Nanobody variants against an Imm33 domain protein

The target is an immunity protein Imm33 domain-containing protein from Actinomycetes, and the sequence here may be just one domain of it. Its binding site is built mostly from strands and loops.

Target sequence: MEFIPNAGACLATLNVINRTGVVRWMVRVPSQMPADNGWQIMSHLDTTEYLNDLANWQIVDFNDLCAIEPALIGIWDMPVGSDLQIVRDDRIRIFDTPTGREIPVEAWYVPPDKRA

Starting nanobody (VHH): QVQLQESGGGLVQPGGSLRLSCAASGFTISDYIMSWVRQAPGEGREWVSSISPYLGLTYYADSVKGRFTIARDNVKNTLYLLMDSLKSDDTAVYYCARIDFGFYDVEISWGQGTQVTVSS

Computed backbone of the complex, before any changes:
Amino acid sequence: MEFIPNAGACLATLNVINRTGVVRWMVRVPSQMPADNGWQIMSHLDTTEYLNDLANWQIVDFNDLCAIEPALIGIWDMPVGSDLQIVRDDRIRIFDTPTGREIPVEAWYVPPDKRA
Amino acid sequence: QVQLQESGGGLVQPGGSLRLSCAASGFTISDYIMSWVRQAPGEGREWVSSISPYLGLTYYADSVKGRFTIARDNVKNTLYLLMDSLKSDDTAVYYCARIDFGFYDVEISWGQGTQVTVSS
């Protein structure tokens, strides 16, 4: 269950963790703790009201979320300040939220054991 | 029917200010990523600024940070771009855009554009 060495922990909503929703929106913020990688992972069902309720969030292992949504492996090393959307047409595509530009697959993170 | 109509462009001297408006109809602007994108003659489109749904988080290209301000008026359903300290490099057609991140697709709706010309 380790896709990414030393990936650390992140925040995710209950709709992601419980698989009630599908991962849709990912934001990386500055971390205040060494173990926190700064990612916040949200589902397509998460409304503003839902997201504003801290009871709907949990700290989870980032690799555990990669098992739920493998596309998260591809975003791992994107910088703090990233704001990303997943769109699911004939394949999974990742977009920069502010610009609407697609992140090409060539820019996705590849774990060391998959690099050749 | 989604419609976006920009206004407020014009000719201005360097160091001057302008306020662009984008009147939206057929949807509620606070439900979407709303953006300003500009295109100078002979160049591709350059993203300028965006504002997020509901919370209104703002994003700026490095070239305009500190000089431009994106804002929206949810009562008038109108997006604004307040441009200060204008330079000749800011000369372009400015487009308002709505970005709709659907589950299966991304749709971008564009306005007609408004010309901004910065010259002495």

All structures and binding outcomes here come from computation, not from measurement. Numbering is sequential along each chain and follows no antibody scheme.

At the start, the binder's CDR3 lies against target H44, Q85, V87, R88 and F95, while residues from all three CDRs and the framework surround the target loop from T97 to G100. Every mutation is in the binder. Each variant is made from the running best, initially the starting nanobody, and compared with it.

1. Q: How is predicted binding affected by F101→H? A: Very negatively. In CDR3, F101 rests against target Q85, F95, T97 and G100, and its backbone hydrogen-bonds to target R24. With histidine, no reliable complex emerges. The smaller, more polar ring probably makes a poor substitute in this packing.

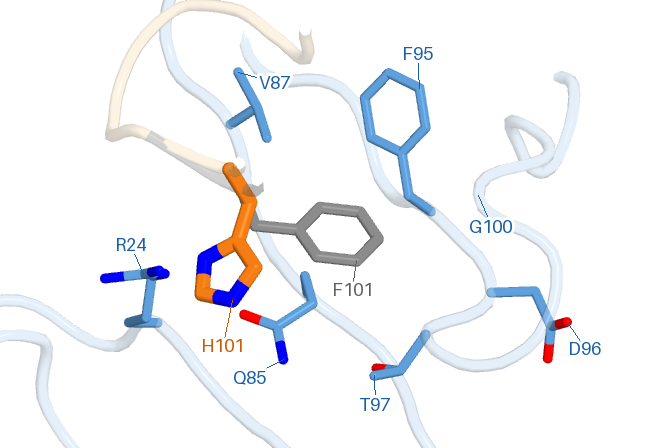
F101→H overlaid on the earlier pose, with the old side chain gray, the new one orange and target residues, including Q85, F95 and T97, blue. Each close-up shows one of several predicted models, with close polar atoms joined by dashes; the discussion ignores those that don't recur across predictions.

2. Q: Imagine a binder that differs from the running best only by I99→H/G102→L/Y104→R. How does its predicted affinity compare? A: It is much lower. Of these CDR3 residues, I99 sits against target G100, G102 grazes target V87, and Y104 skims target V87, R88 and D89. The variant cannot be placed with confidence, and the loss cannot be divided among the three mutations.

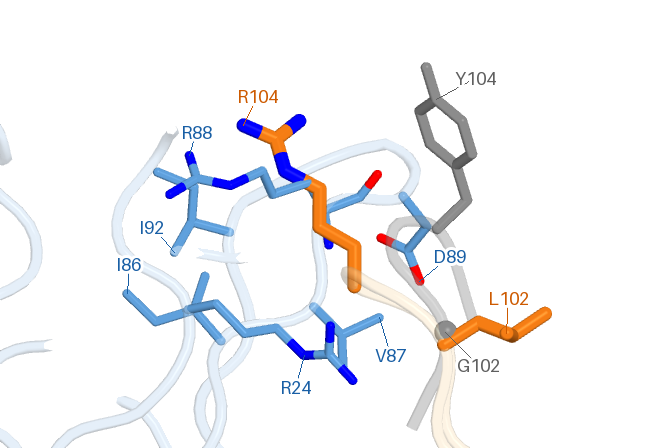
Y104→R and G102→L overlaid on the earlier pose, near target V87, R88 and D89.

3. Q: Is the F103→Y variant expected to bind the target worse? A: Yes, far worse. F103 in CDR3 lies against target H44 and R88 and shares a backbone-to-backbone hydrogen bond with the latter. Tyrosine adds only a hydroxyl, yet the binder has no dependable placement. A polar tip may be awkward to accommodate here.

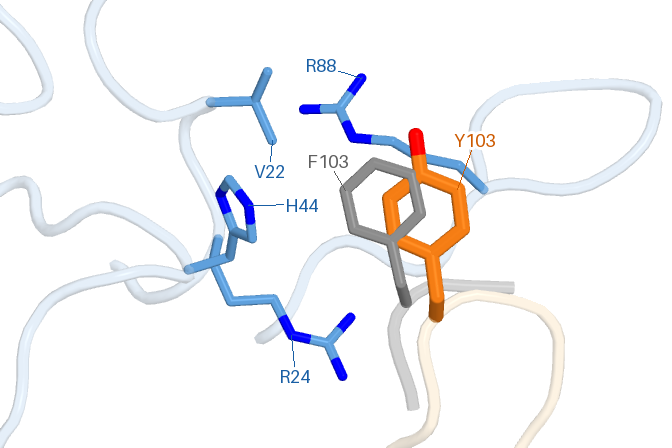
F103→Y beside target V22, R24, H44 and R88.

4. Q: Is the F101→G variant predicted to bind better than, worse than or the same as the running best? A: Much worse. Glycine removes the ring that meets target Q85, F95, T97 and G100, and no convincing complex results. Lost packing is a likely cause, perhaps along with a floppier CDR3.

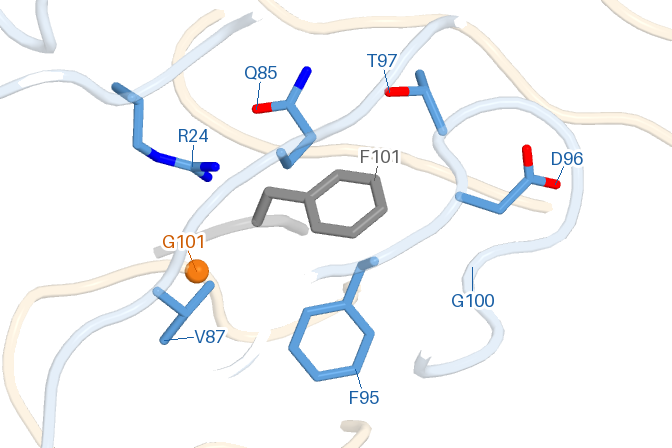
F101→G with target Q85, F95, T97 and G100.

5. Q: How does F103→W affect modelled binding? A: Negatively. Tryptophan keeps the contacts with target H44 and R88, including the backbone hydrogen bond, and also reaches target V22. However, binder V106 loses its packing against target V87. The larger ring may gain its extra contact by disturbing the rest of CDR3.

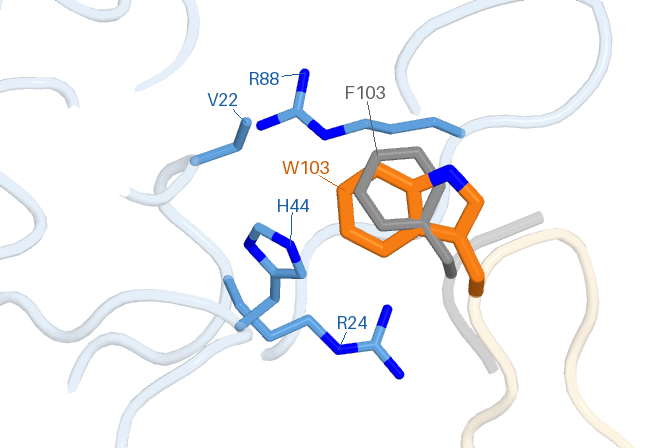
F103→W among target V22, R24, H44 and R88.

6. Q: Suppose the running best takes on Y54→Q/G102→D/F103→L. How does its computed affinity compare? A: It is far lower. Beforehand, Y54 in CDR2 only brushes target T48, G102 lightly meets target V87, and F103 presses on target H44 and R88. Afterwards, there is no trustworthy pose. Losing the ring at 103 or the flexibility of glycine could matter, but no mutation is isolated.

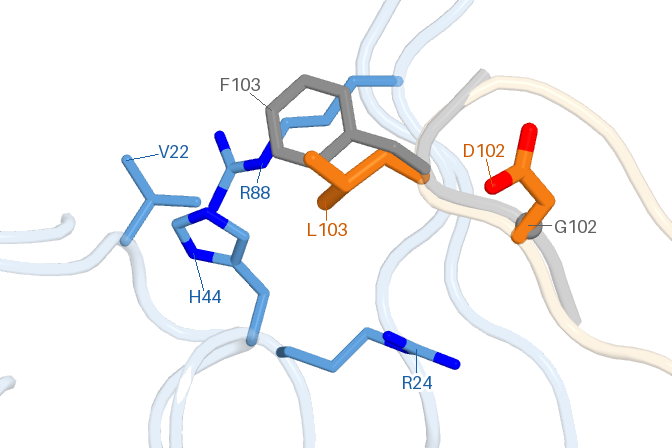
F103→L and G102→D near target R24, H44 and R88.

7. Q: Is the I99→H variant predicted to bind worse? A: Yes, by a wide margin. Isoleucine fits against target G100, whereas histidine leaves the binder's position uncertain. A flat, polar ring probably suits this close approach to the loop less than an aliphatic chain does. This mutation alone could account for variant 2, though that does not clear the other two mutations there.

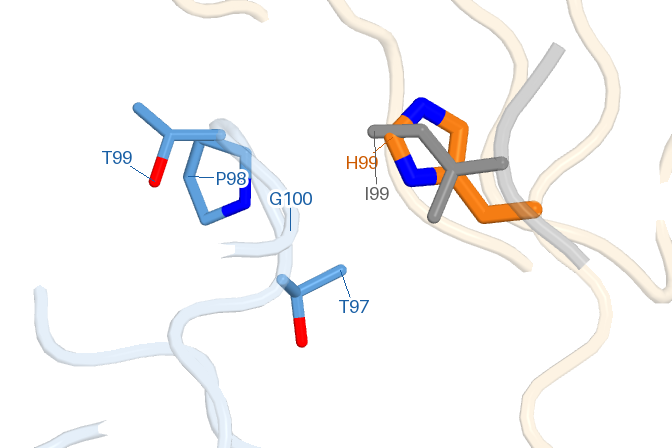
I99→H beside the target loop from T97 to G100.

8. Q: Is F103→I better, worse or the same for predicted binding? A: Worse. Isoleucine keeps the contact with target H44 and the backbone hydrogen bond to target R88, but no longer packs against that arginine. Elsewhere, binder Y54 gains contact with target T48, and binder I99 loses target G100. The shorter, branched side chain seems unable to cover the surface that the ring spans.

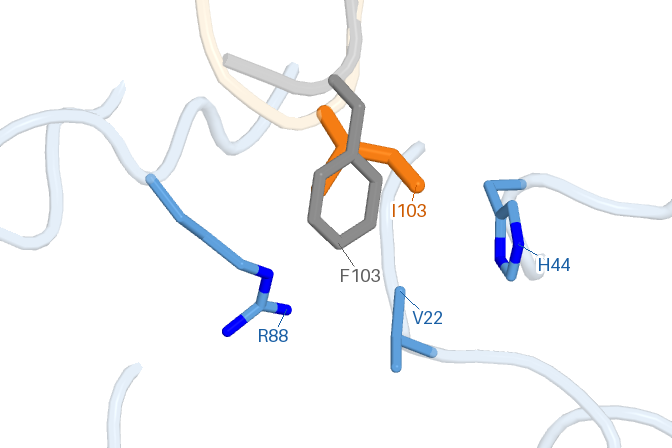
F103→I with target V22, H44 and R88.

9. Q: How is computed binding affected by Y104→N? A: It isn't, really. Both side chains only skim target V87, R88 and D89, which suggests that this CDR3 ring contributes little. Binder Y54 picks up packing against target T48 without evident benefit. The starting nanobody remains the running best.

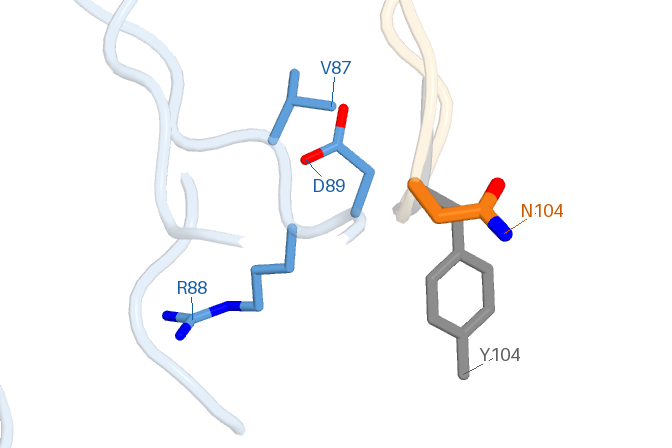
Y104→N near target V87, R88 and D89.

10. Q: Picture the running best with just L57→R. How does its predicted affinity compare? A: It is higher, and this variant becomes the running best. L57 in CDR2 has no consistent contact with the target, while arginine just reaches target V27 and V29. Such light contacts do not explain the gain well. A long, positive side chain may suit the edge of an interface with a target that is acidic overall.

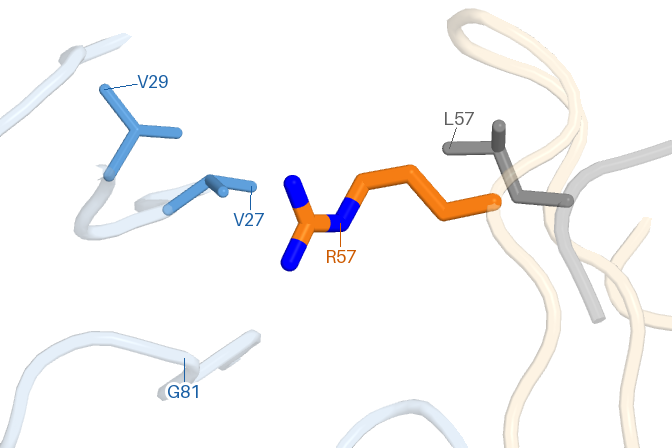
L57→R with target V27, V29 and G81.

11. Q: Is the Y54→D variant expected to bind worse? A: No, about equally. Y54 has no lasting target contact in the running best. Aspartate forms a hydrogen bond to target T48 in a helix, and binder I99 gains contact with target T99. The new bond may merely replace bonds to water. The mutation is not carried forward.

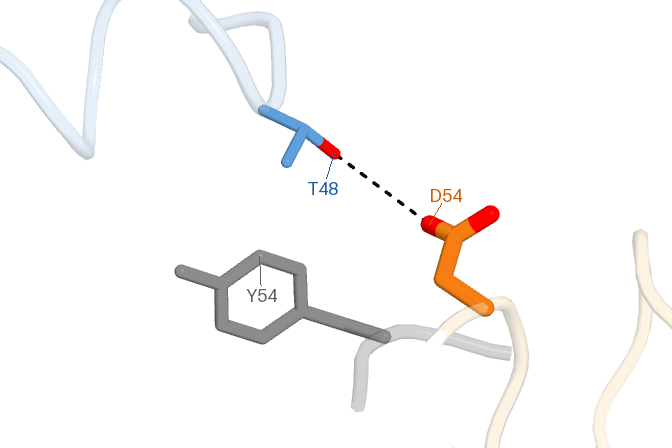
Y54→D beside target T48, with the old binder overlaid on the new pose.

12. Q: Is the I33→Y variant modelled to bind better, worse or the same? A: Worse. I33 in CDR1 leans on target T97. Tyrosine keeps that contact, adds packing against target W25 and D83, and hydrogen-bonds to that aspartate, but binder F101 loses contact with target G100. The added bulk may unsettle CDR3, costing more than the new contacts return.

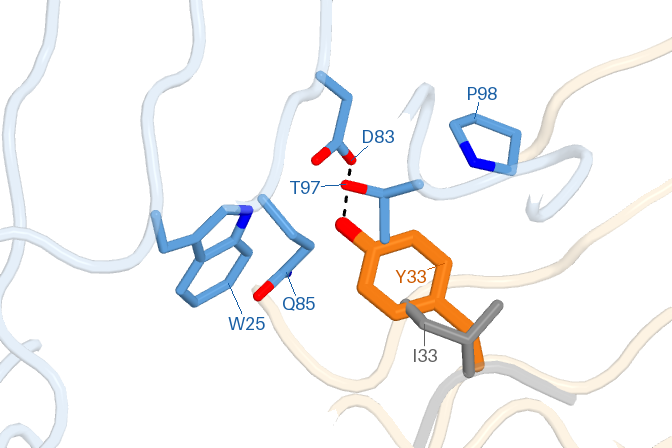
I33→Y among target W25, D83 and T97.

13. Q: How does I33→R/Y59→F/F103→Y affect predicted binding? A: Very negatively. In the running best, I33 meets target T97, and F103 meets target H44 and R88. Y59 in CDR2 lies against target D83 and P98 and hydrogen-bonds to the aspartate. The variant yields no reliable pose. A long, charged residue at 33, a missing hydroxyl at 59 and an extra one at 103 are all possible causes.

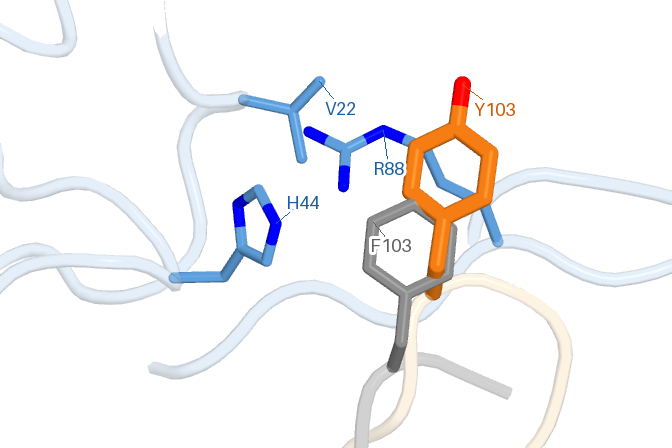
The F103→Y mutation of this variant, with target V22, H44 and R88.

14. Q: Imagine a version that differs only by I33→Y/Y54→M/D105→W. How does its expected affinity compare? A: It is much lower. Of the original residues, only I33 has a firm contact, with target T97. Y54 has no steady partner, and D105 in CDR3 grazes target V87. The new complex is too uncertain to interpret. Since I33→Y alone does less harm, one or both of the other mutations probably add to the loss.

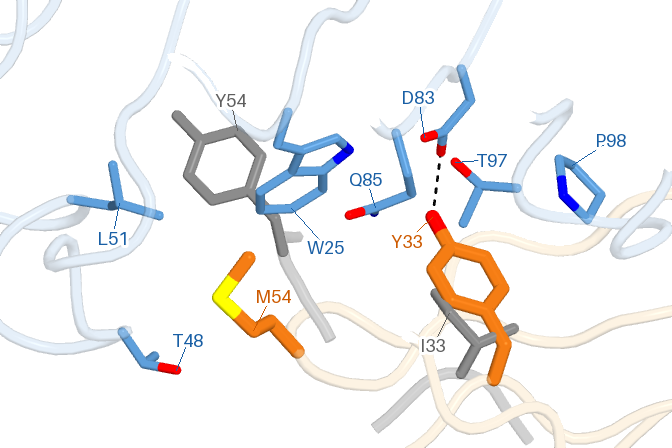
I33→Y and Y54→M with target W25, T48, D83 and T97.

15. Q: Is the F101→Q variant predicted to bind worse? A: Yes, far worse. A flexible, polar amide replaces the ring that lies against target Q85, F95, T97 and G100, and the binder finds no dependable placement. Together with histidine and glycine, this points to a need for a large, nonpolar side chain here.

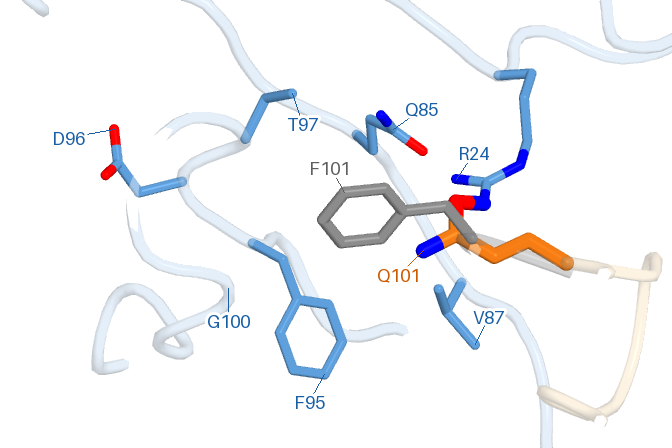
F101→Q beside target Q85, F95, T97 and G100.

16. Q: With R57 now in the binder, is F103→Y better, worse or the same for computed binding? A: Worse. This time a pose is available, in which tyrosine keeps the packing against target H44 and R88, retains the backbone hydrogen bond and adds target V22. These contacts do not explain the loss. It is smaller than in variant 3, but the hydroxyl is disfavored in both backgrounds.

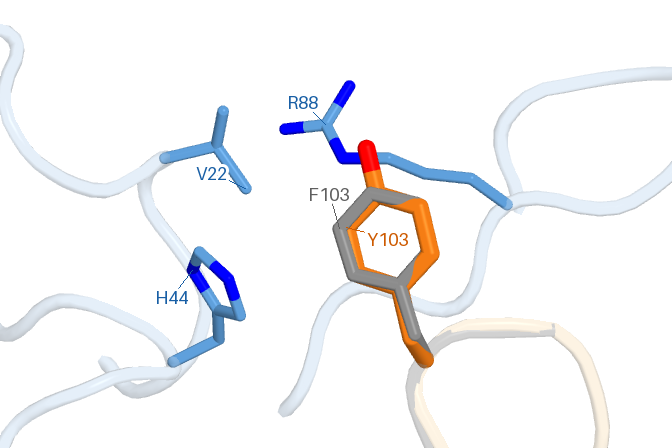
F103→Y next to target V22, H44 and R88.

17. Q: How is modelled binding affected by P53→I? A: Positively, and I53 joins R57 in the running best. P53 in CDR2 brushes target W25, and isoleucine brushes both target W25 and T48. These faint contacts say little about the gain. Replacing proline frees the backbone, which may let neighboring CDR2 residues settle differently.

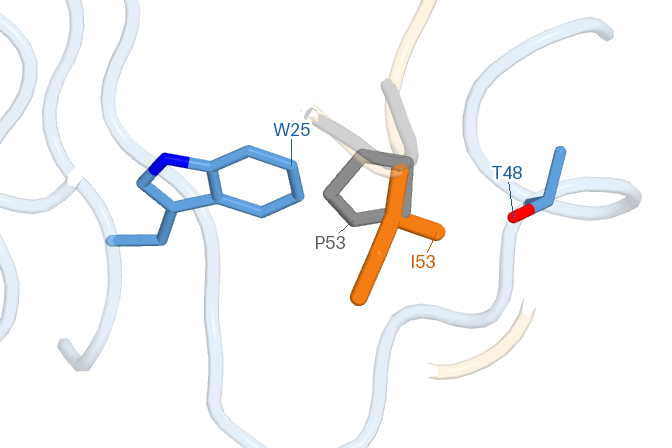
P53→I near target W25 and T48.

18. Q: Suppose the only difference from the running best is Y54→I. How does predicted affinity compare? A: It is roughly unchanged, so Y54 stays. In this background, tyrosine rests against target W25, M42 and L51. Isoleucine meets the same residues, and binder I33 gains contact with target W25. This nonpolar patch appears to accept either an aromatic or an aliphatic partner.

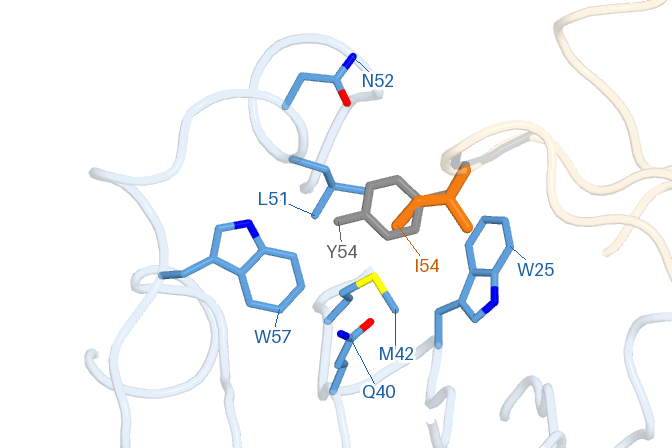
Y54→I with target W25, M42 and L51.

19. Q: Is the I33→V/S52→T/I53→P variant expected to bind worse? A: No, far better, and it becomes the running best. V33 keeps the contact with target T97. In CDR2, T52 brushes target W25 and D83 as serine does, and now target T97 too, while the restored P53 sits firmly against target W25. Binder Y54 gains contact with target N52, and binder R57 lies against target V27 and hydrogen-bonds to target Q40. Because proline is also present in earlier, weaker designs, V33 and T52 plausibly help CDR2 seat more closely, although their separate effects are unknown.

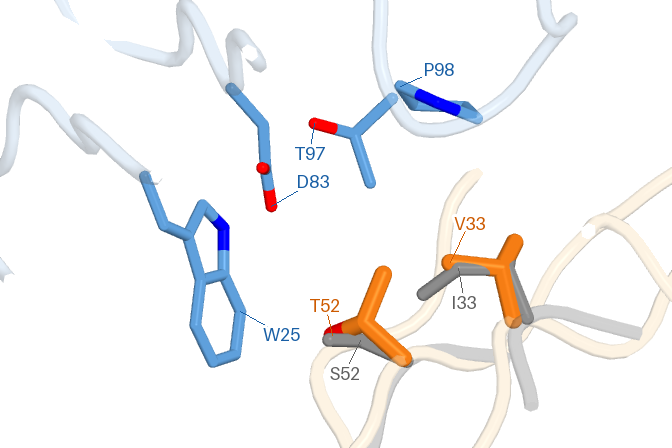
I33→V and S52→T with target W25, D83, T97 and P98.

Variant 19 is the best design overall. It differs from the start by I33→V/S52→T/L57→R, has a confidently modelled interface and is predicted to bind far better.

Final sequence: QVQLQESGGGLVQPGGSLRLSCAASGFTISDYVMSWVRQAPGEGREWVSSITPYLGRTYYADSVKGRFTIARDNVKNTLYLLMDSLKSDDTAVYYCARIDFGFYDVEISWGQGTQVTVSS

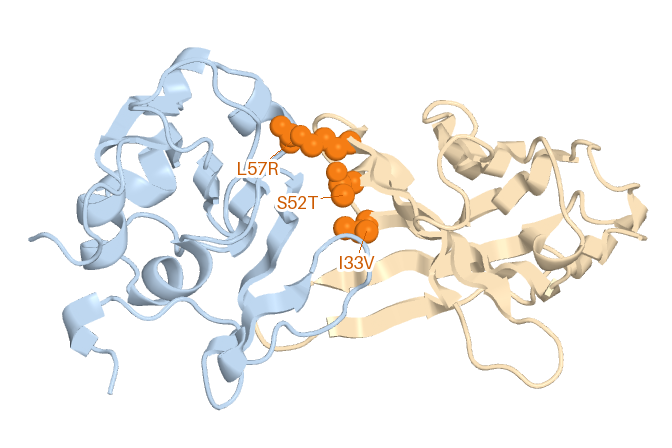
The whole final complex, with the target pale blue, the binder pale orange and the side chains that differ from the start as orange spheres.

For this target, the predictions favor a CDR3 with nonpolar side chains at its main contacts. Binder F101 covers target Q85, F95, T97 and G100, binder F103 meets target V22, H44 and R88, and both make backbone hydrogen bonds. Binder I99 fits against target G100. Every substitution tried at these three positions lowers predicted binding. Binder V106, never varied, adds packing against target V87 and F95.

The favored design also surrounds target P98, whose backbone hydrogen-bonds with binder S35, W47 and S50, while binder Y59 lies against it and bonds to target D83. None of these binder residues is tested alone. Nearby, the predictions favor small, branched V33 and T52 in combination with P53, along with an arginine at 57 that reaches target V27 and Q40. Binder positions 54 and 104 tolerate the single mutations tried.

The predictions argue against histidine at binder position 99, polar or tiny residues at 101, tyrosine, tryptophan or isoleucine at 103, and a bulky ring at 33, even where the new side chain makes extra contacts.